# A nanobody against a bacterial DUF3221 domain-containing protein

Our target is a bacterial DUF3221 domain-containing protein: TKTEQIEGYIIKVEENGILVADDITSDKYEAIKDKSISELTEEGISLVYFSNDDISNIRVGNKLEIWFVGNIAASYPGQARAIKIEVIE

Our starting nanobody, numbered sequentially like the target: QVQLQESGGGLVQAGGSLRLSCAASGTTVSTNNVGWYRQAPGKEREFVATIFTGGMTYYADSVKGRFTISRDNAKNTVYLQMNSLKPEDTAVYYCAVLELSGGYSEYWGQGTQVTVSS

Backbone model:
């Protein structure tokens, strides 16, 4: 089992999970940040829901580096369990 | 041992409602993402709805506004309330749990038949 990593912006924060838009620029994030999940889907934004029990100090709008084990599940939004989350912006 | 048991399917007239249940054992619905999928004869299985660990929900466009996914953590059960049913909703409905600890595993129920007559 391999550790994988992505970068993305937080769209939504929940108690034990976050919804992340991956592979977008800061300018793109600013343009889409107020849109509904349905609107994001129609625009082709890649969304992944990461579960994690320790998501303190994370806010909507943060840019994150996220490590997870295995693959992102081929569901929509994508799904994975994060093992490490680091704010990078 | 993860087991998922769907129930609540049946025959209903168009415009009617059904509530499906997915009772889980060997896993916890509140700490896993749980989804509903459906498969009509001769078609590929398609996504219906998911409830995520933190409570967020997401729906396929074809059911949005008519179906509601929810869960009861005390009963370890996930529900799919289906309103304003159409003949196009006729399918076998499956619940699935994606356990993401240490990797990735999918668990599926046996399915429950929903038939919507015109």
């Amino acid at each position: 089992t391999k550790t994988e990593q992505i970068e993305g912006y937080i769209i939504k924060v929940e108690e034990n999970g976050i919804l992340v838009a991956d592979d977008i620029t800061s300018d793109k994030y600013e343009a889409i940040k107020d849109k509904s999940i349905s609107e994001l889907t129609e625009e082709g934004i890649s969304l992944v829901y990461f579960s994690n029990d320790d998501i303190s100090n994370i806010r909507v709008g943060n840019k994150l580096e996220i490590w997870f084990v295995g693959n992102i599940a081929a569901s929509y939004p994508g799904q994975a369990r994060a093992i490490k989350i680091e704010v990078i912006e | 041992q993860v087991q998922l048991q769907e129930s609540g399917g049946g025959l209903v007239q168009a415009g009617g409602s059904l509530r499906l249940s997915c009772a889980a054992s060997g896993t916890t619905v509140s700490t896993n993402n749980v989804g509903w999928y459906r498969q009509a004869p001769g078609k590929e299985r398609e996504f219906v709805a998911t409830i995520f660990t933190g409570g967020m929900t997401y729906y396929a466009d074809s059911v949005k506004g008519r179906f509601t996914i929810s869960r009861d953590n005390a009963k370890n059960t996930v529900y799919l309330q289906m309103n304003s049913l159409k003949p196009e909703d006729t399918a076998v409905y499956y619940c699935a749990v994606l356990e993401l600890s240490g990797g990735y595993s999918e668990y599926w129920g046996q399915g429950t038949q929903v038939t919507v007559s015109s």

Every structure and every verdict on binding here is computed rather than measured.

## Binder position 58 and its CDR partners

We begin with T53P, Y58F and L98Y. In CDR2, T53 hydrogen-bonds to the backbone of target N16, while Y58 rests on target I37, Y76 and P77 and hydrogen-bonds to T41. L98, in CDR3, grazes target A73 and Q79. Incorporating all three is predicted to reduce affinity. No reliable pose emerges, and we cannot single out a cause.

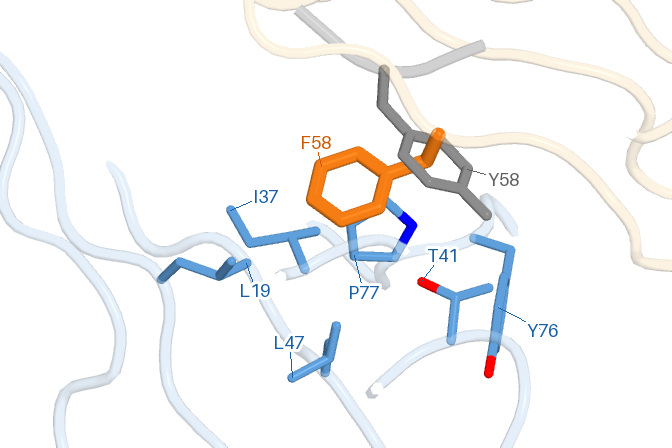
Y58F near target I37, T41, Y76 and P77, with the old side chain gray, the new one orange and target residues blue. The close-ups each come from a single predicted structure, whose polar contacts are dashed; a bond that most other predictions lack is treated as absent in the text.

Now take Y58F alone, removing the hydroxyl from the ring beside target T41. The predicted outcome is a less stable complex. Its geometry is uncertain, but the lost hydrogen bond may matter in this setting.

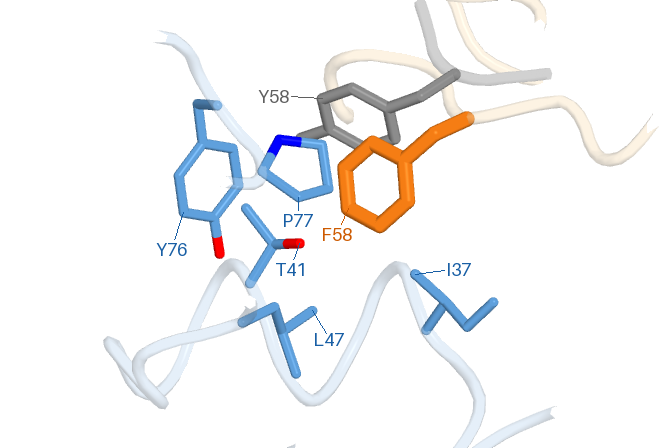
Y58F near target I37, T41, Y76 and P77.

Next, Y58F and L98Y come with Y104W, at a CDR3 residue lying against target A73. Probably, these leave the binder holding the target more tightly in the model. F58 keeps I37 and P77, Y98 covers A73, S75 and Q79, and W104 packs against I72 and A73 while hydrogen-bonding to the backbone of N71. Binder G54 also swaps its backbone hydrogen bond from target Y49 to E14. The larger CDR3 rings plausibly add useful surface, though neither is tested alone. We carry all three forward.

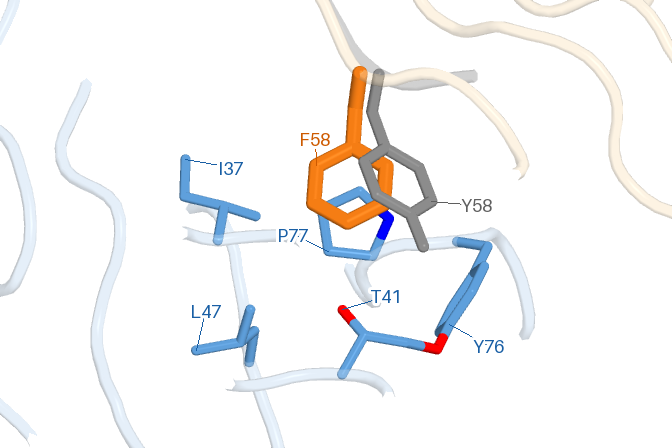
Y58F beside target I37, T41, Y76 and P77.

## CDR3 along the target's A73 and R81

G102T adds a side chain where the binder's backbone hydrogen-bonds to target R81. This candidate roughly matches the best design so far in predicted binding. T102 merely brushes R81, suggesting that the hydrogen bond is dispensable. We keep glycine.

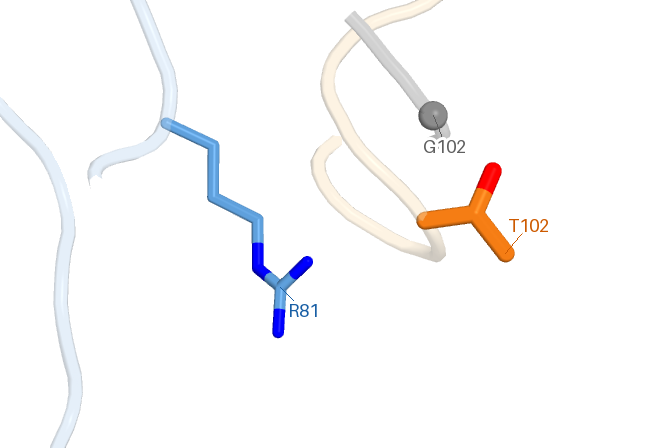
G102T next to target R81.

Y98D replaces the ring covering target A73, S75 and Q79 with a short acid. Applied to this binder, it yields a far looser predicted complex. We get no trustworthy pose; presumably aspartate covers too little of this uncharged patch and is costly to remove from water.

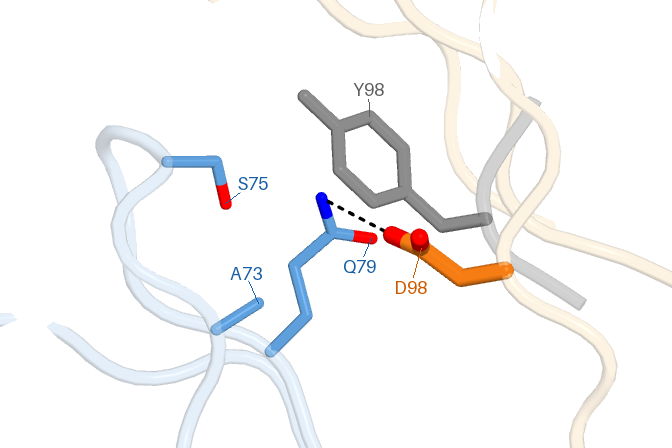
Y98D with target A73, S75 and Q79.

Consider G54K, Y98F and G102R. The glycines make backbone hydrogen bonds to target E14 and R81 respectively, and Y98 sits on the A73 patch. Incorporating these is expected to reduce affinity sharply. The binder cannot be placed reliably. Lysine might strain the CDR2 turn, or arginine might repel target R81.

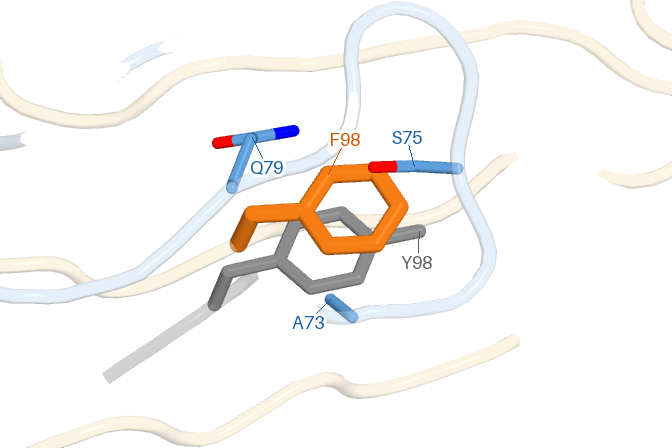
Y98F with target A73, S75 and Q79.

## CDR2 and CDR3 around the target's strands

G54P, G55R and F58Q all fall in CDR2. G54 bonds to target E14, G55 skims it, and F58 lies on I37 and P77. The computed outcome is a greatly destabilized complex, with no dependable pose. Proline lacks a backbone NH to donate, and glutamine gives up a hydrophobic ring, so either could contribute.

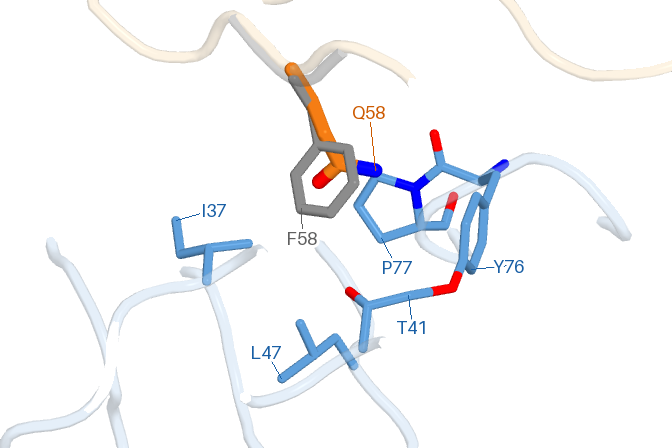
F58Q laid onto the earlier design's pose, near target I37, Y76 and P77.

Then come T50S, Y98F and L100M. T50 hydrogen-bonds to the backbone of target Y76, Y98 covers the A73 patch, and L100 lightly touches target S51, Q79 and R81. Probably, these leave predicted binding about as tight as before. S50 retains the hydrogen bond, F98 keeps the same partners, and M100 settles on Q79 and A80, although binder M56 loses touch with target L19. Preserving each side chain's chemistry seems sufficient here, but we adopt none of them.

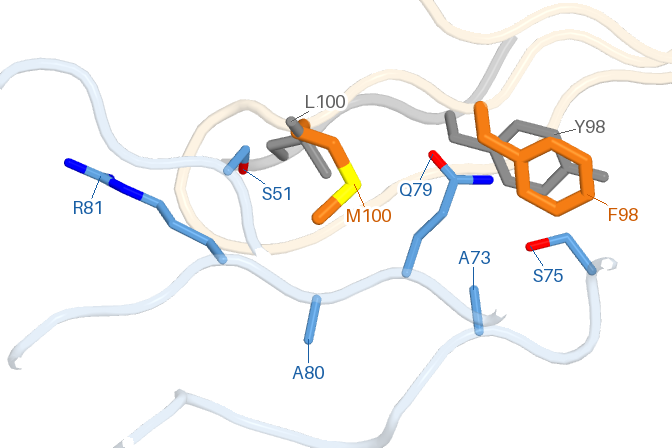
Y98F and L100M with target A73, S75, Q79 and A80.

F52S shrinks a CDR2 residue that lies against target Y49, P77 and Q79. Here we have a candidate predicted to far outperform the best design so far. S52 still touches Y49 and adds a hydrogen bond to E14. Nearby, binder N33 packs against target Y49, binder T50 reaches target P77, and the framework's Y37 hydrogen-bonds to the backbone of target Y76. The bulky ring may have been holding these neighbors away, while serine suits the acidic E14. We keep S52.

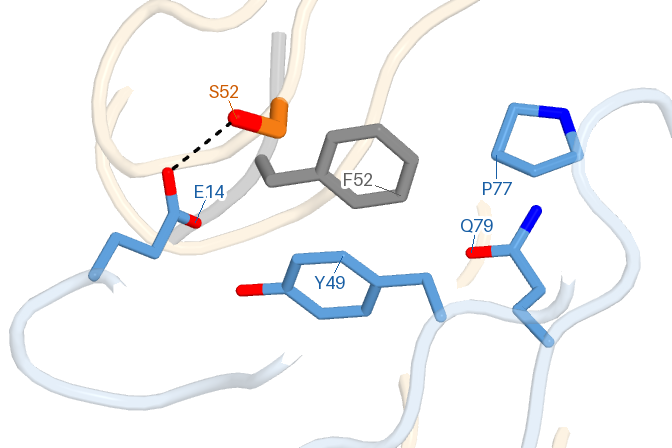
F52S among target E14, Y49, P77 and Q79.

We turn to S52N, Y98L and S101R. S52 contacts target E14 and Y49, Y98 covers the A73 patch, and S101 just reaches target R81. Together they yield a much looser binder in the prediction, without a credible pose. Crowding at 52, loss of the ring at 98 and repulsion from R81 are all possible reasons.

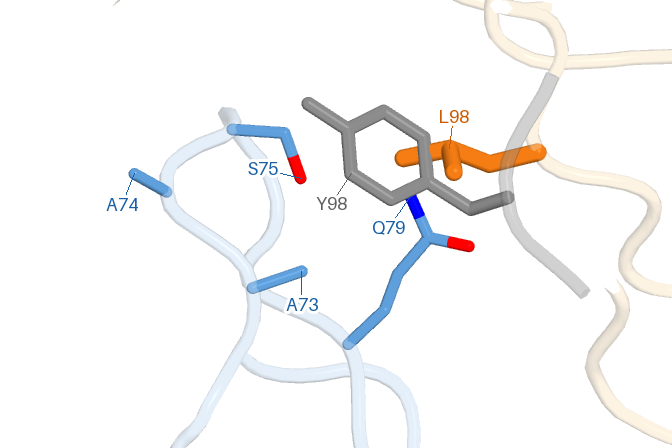
Y98L near target A73, S75 and Q79.

## The rings facing the target's I37 and A73

F58Y, Y98F and W104Y exchange one aromatic for another. F58 now touches target L19 as well as I37 and P77, Y98 remains on its patch, and W104 lies on target N71 and A73, hydrogen-bonding to N71's side chain and backbone. Incorporating the trio is predicted to cut affinity severely. The pose is unresolved. Since F98 was tolerated in an earlier combination, suspicion leans toward 58 or 104.

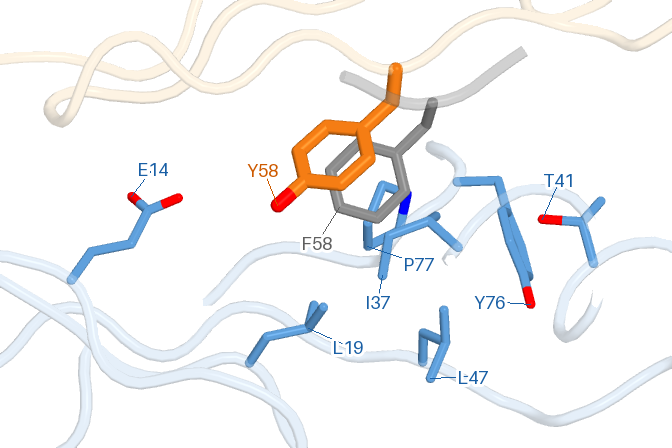
F58Y near target L19, I37, T41 and P77.

F58N puts a small amide in place of the ring on target L19, I37 and P77. The modelled outcome is a far less stable complex. No convincing arrangement is found, and asparagine is probably too short and polar for these hydrophobic neighbors.

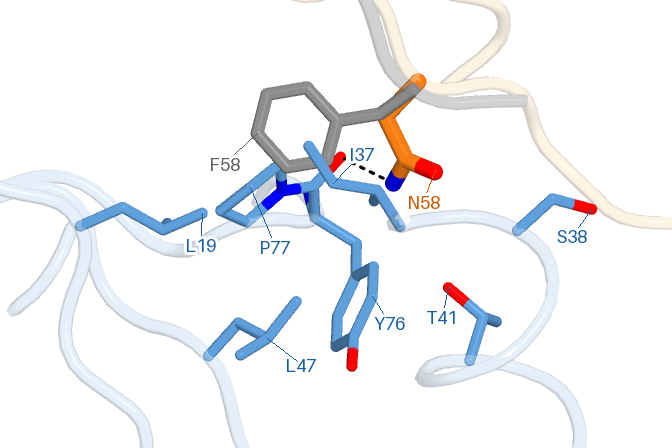
F58N near target L19, I37 and P77.

## Positions across CDR2 and CDR3

L100S trims a CDR3 side chain that now nestles against target Y49, S51, Q79 and A80. Probably, this leaves the binder gripping far less tightly in the model. S100 makes a backbone hydrogen bond to R81, but the packing disappears, as do the hydrogen bonds from binder W104 to target N71 and binder Y37 to target Y76. Leucine's bulk appears to help seat the wider interface.

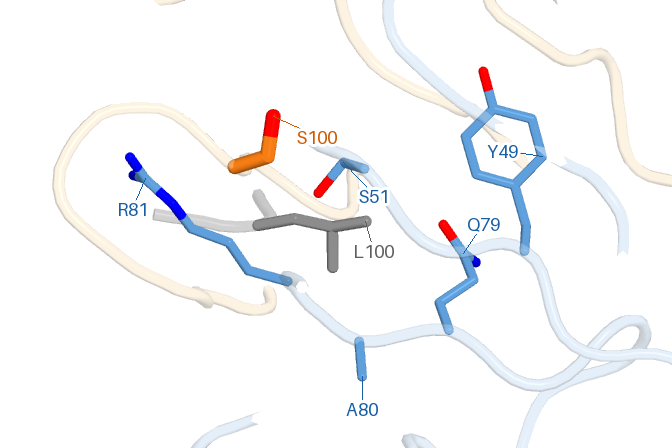
L100S with target Y49, S51, Q79, A80 and R81.

Now we combine T50Y, G54Y and W104L. T50 engages target Y76 and P77, G54 bonds to target E14, and W104 holds target N71 and A73. This candidate is predicted to fall far short of the best design so far. With no firm pose, we can only suggest that the tyrosines crowd CDR2, or that leucine cannot replace the indole's surface and hydrogen bonding.

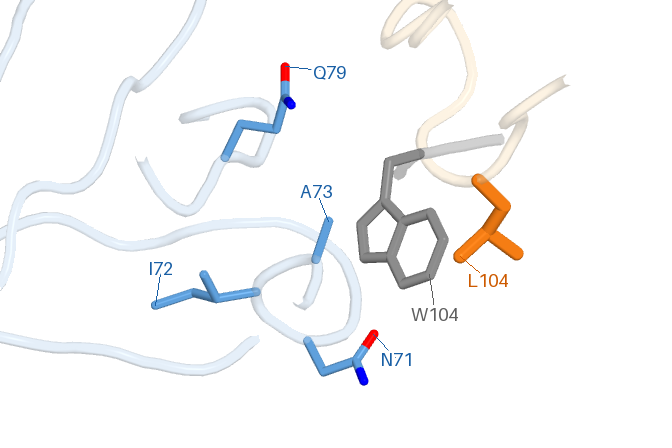
W104L laid onto the earlier design's pose, near target N71, I72 and A73.

Y98E puts a longer acid than aspartate in place of the ring on target A73, S75 and Q79. It yields a far weaker predicted binder, with no reliable placement. Extra reach does not help, which suggests that this patch prefers an uncharged ring.

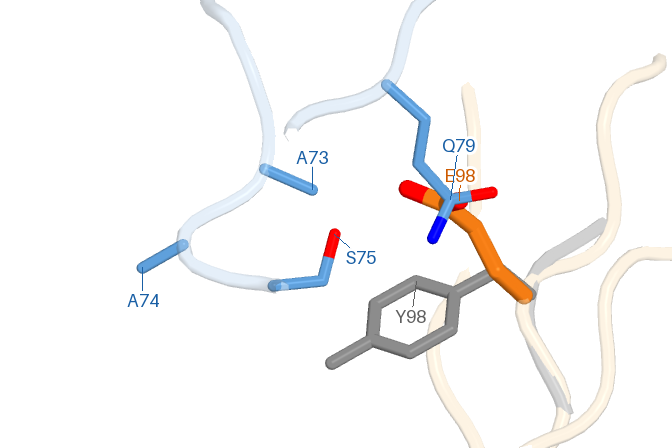
Y98E laid onto the earlier design's pose, near target A73, S75 and Q79.

Next are M56F, L100N and G103Y. M56 fits among target K12, E14, L19, I37 and Y49, L100 lies by target Q79 and A80, and G103 grazes target V69 and R81. Incorporating them is expected to lower affinity greatly, and the pose is uncertain. Asparagine at 100 may repeat serine's problem, while a rigid ring may fit less readily than flexible methionine.

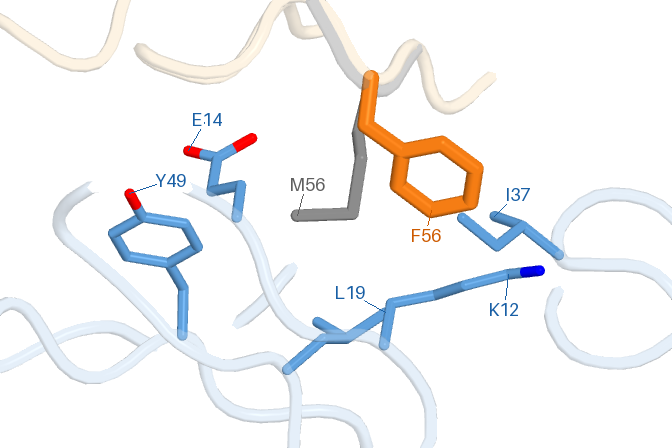
M56F laid onto the earlier design's pose, among target K12, E14, L19, I37 and Y49.

## CDR2 from the target's T41 to Y49

Y59S alters a binder residue that only brushes target T41. The predicted outcome is a strongly destabilized complex. Serine brushes T41 too, so the local contacts do not explain it. Elsewhere, binder Y37 loses its bond to target Y76, L100 leaves target Y49, and W104 loses its bond to target N71's side chain. Perhaps Y59 supports the nanobody's own shape.

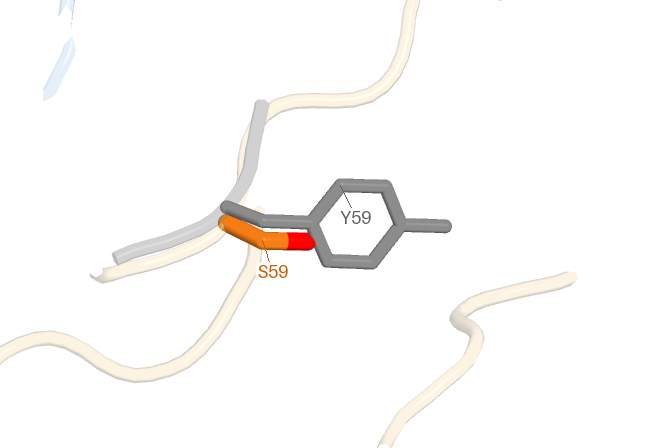
Y59S, with no target residue close enough to be drawn.

F58L offers target L19, I37 and P77 an aliphatic side chain in place of the ring. Probably, it leaves the binder much less tightly bound in the prediction. L58 touches I37 and Y76 but no longer packs against L19 or P77. Binder T50 loses its hold on target Y76 and P77, and binder T53 its bond to target E14. Hydrophobicity alone seems insufficient; the ring's size and shape likely matter.

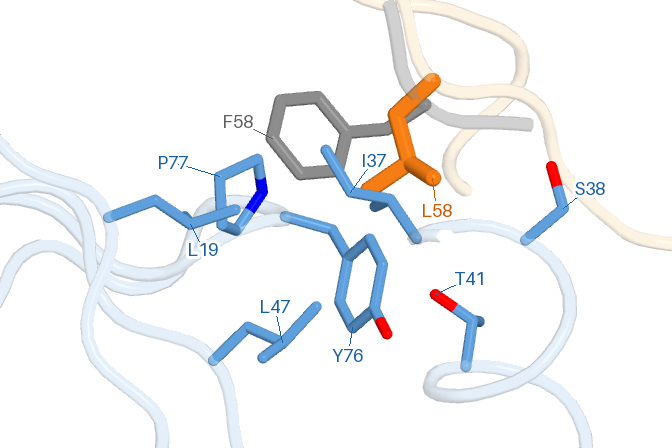
F58L near target L19, I37, Y76 and P77.

T53P returns on its own, at a residue now hydrogen-bonded to target E14 and Y49. This candidate outperforms the best design so far in predicted binding. P53 trades those bonds for packing against Y49. Binder N33 gains packing on target Q79 and binder K64 on target E42, while L100 leaves Y49. Proline may steady the turn as it meets the aromatic ring. Its earlier appearance in a weaker candidate involved other substitutions and a different background. We keep it.

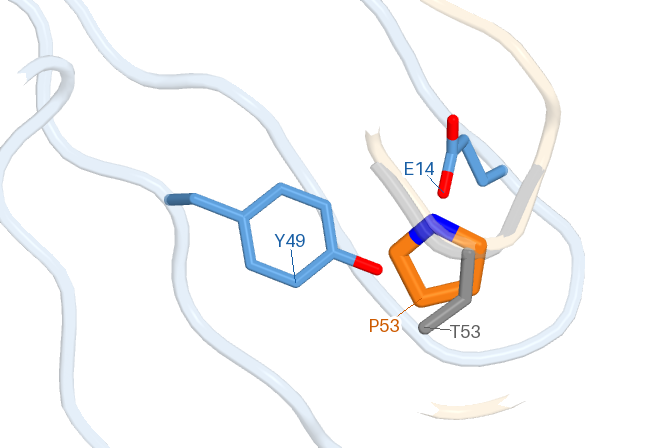
T53P beside target E14 and Y49.

## What this target wants

The best design overall carries F52S, T53P, Y58F, L98Y and Y104W, and is predicted to bind far better than the start, with a confidently modelled interface.

Its sequence is: QVQLQESGGGLVQAGGSLRLSCAASGTTVSTNNVGWYRQAPGKEREFVATISPGGMTFYADSVKGRFTISRDNAKNTVYLQMNSLKPEDTAVYYCAVYELSGGWSEYWGQGTQVTVSS

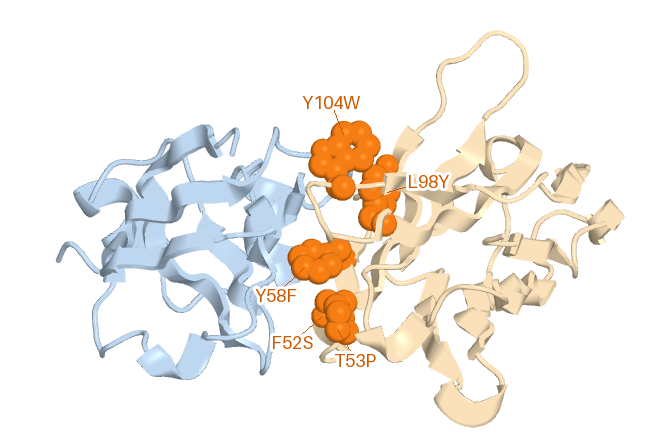
The whole final complex, with the target pale blue, the binder pale orange and side chains that differ from the start as orange spheres.

In CDR2, the predictions favor a small polar serine at 52 for target E14 and proline at 53 against target Y49. G54 and M56 stay, although their replacements appear only in combinations. Position 58 wants phenylalanine over target L19, I37 and P77 once the CDR3 rings are present; alone at the start, it does worse than tyrosine. A small hydroxyl-bearing residue at 50 reaches the backbone of target Y76, and binder N33, Y37, F47 and K64 add supporting contacts.

In CDR3, the predictions favor an aromatic ring at 98 over target A73, S75 and Q79, and a sizeable hydrophobic residue at 100 by Q79 and A80. They also favor combinations with tryptophan at 104, beside target N71 and A73.

They argue against acids at 98, serine at 100, asparagine or leucine at 58, and phenylalanine at 52. They also favor keeping Y59, even though it hardly meets the target.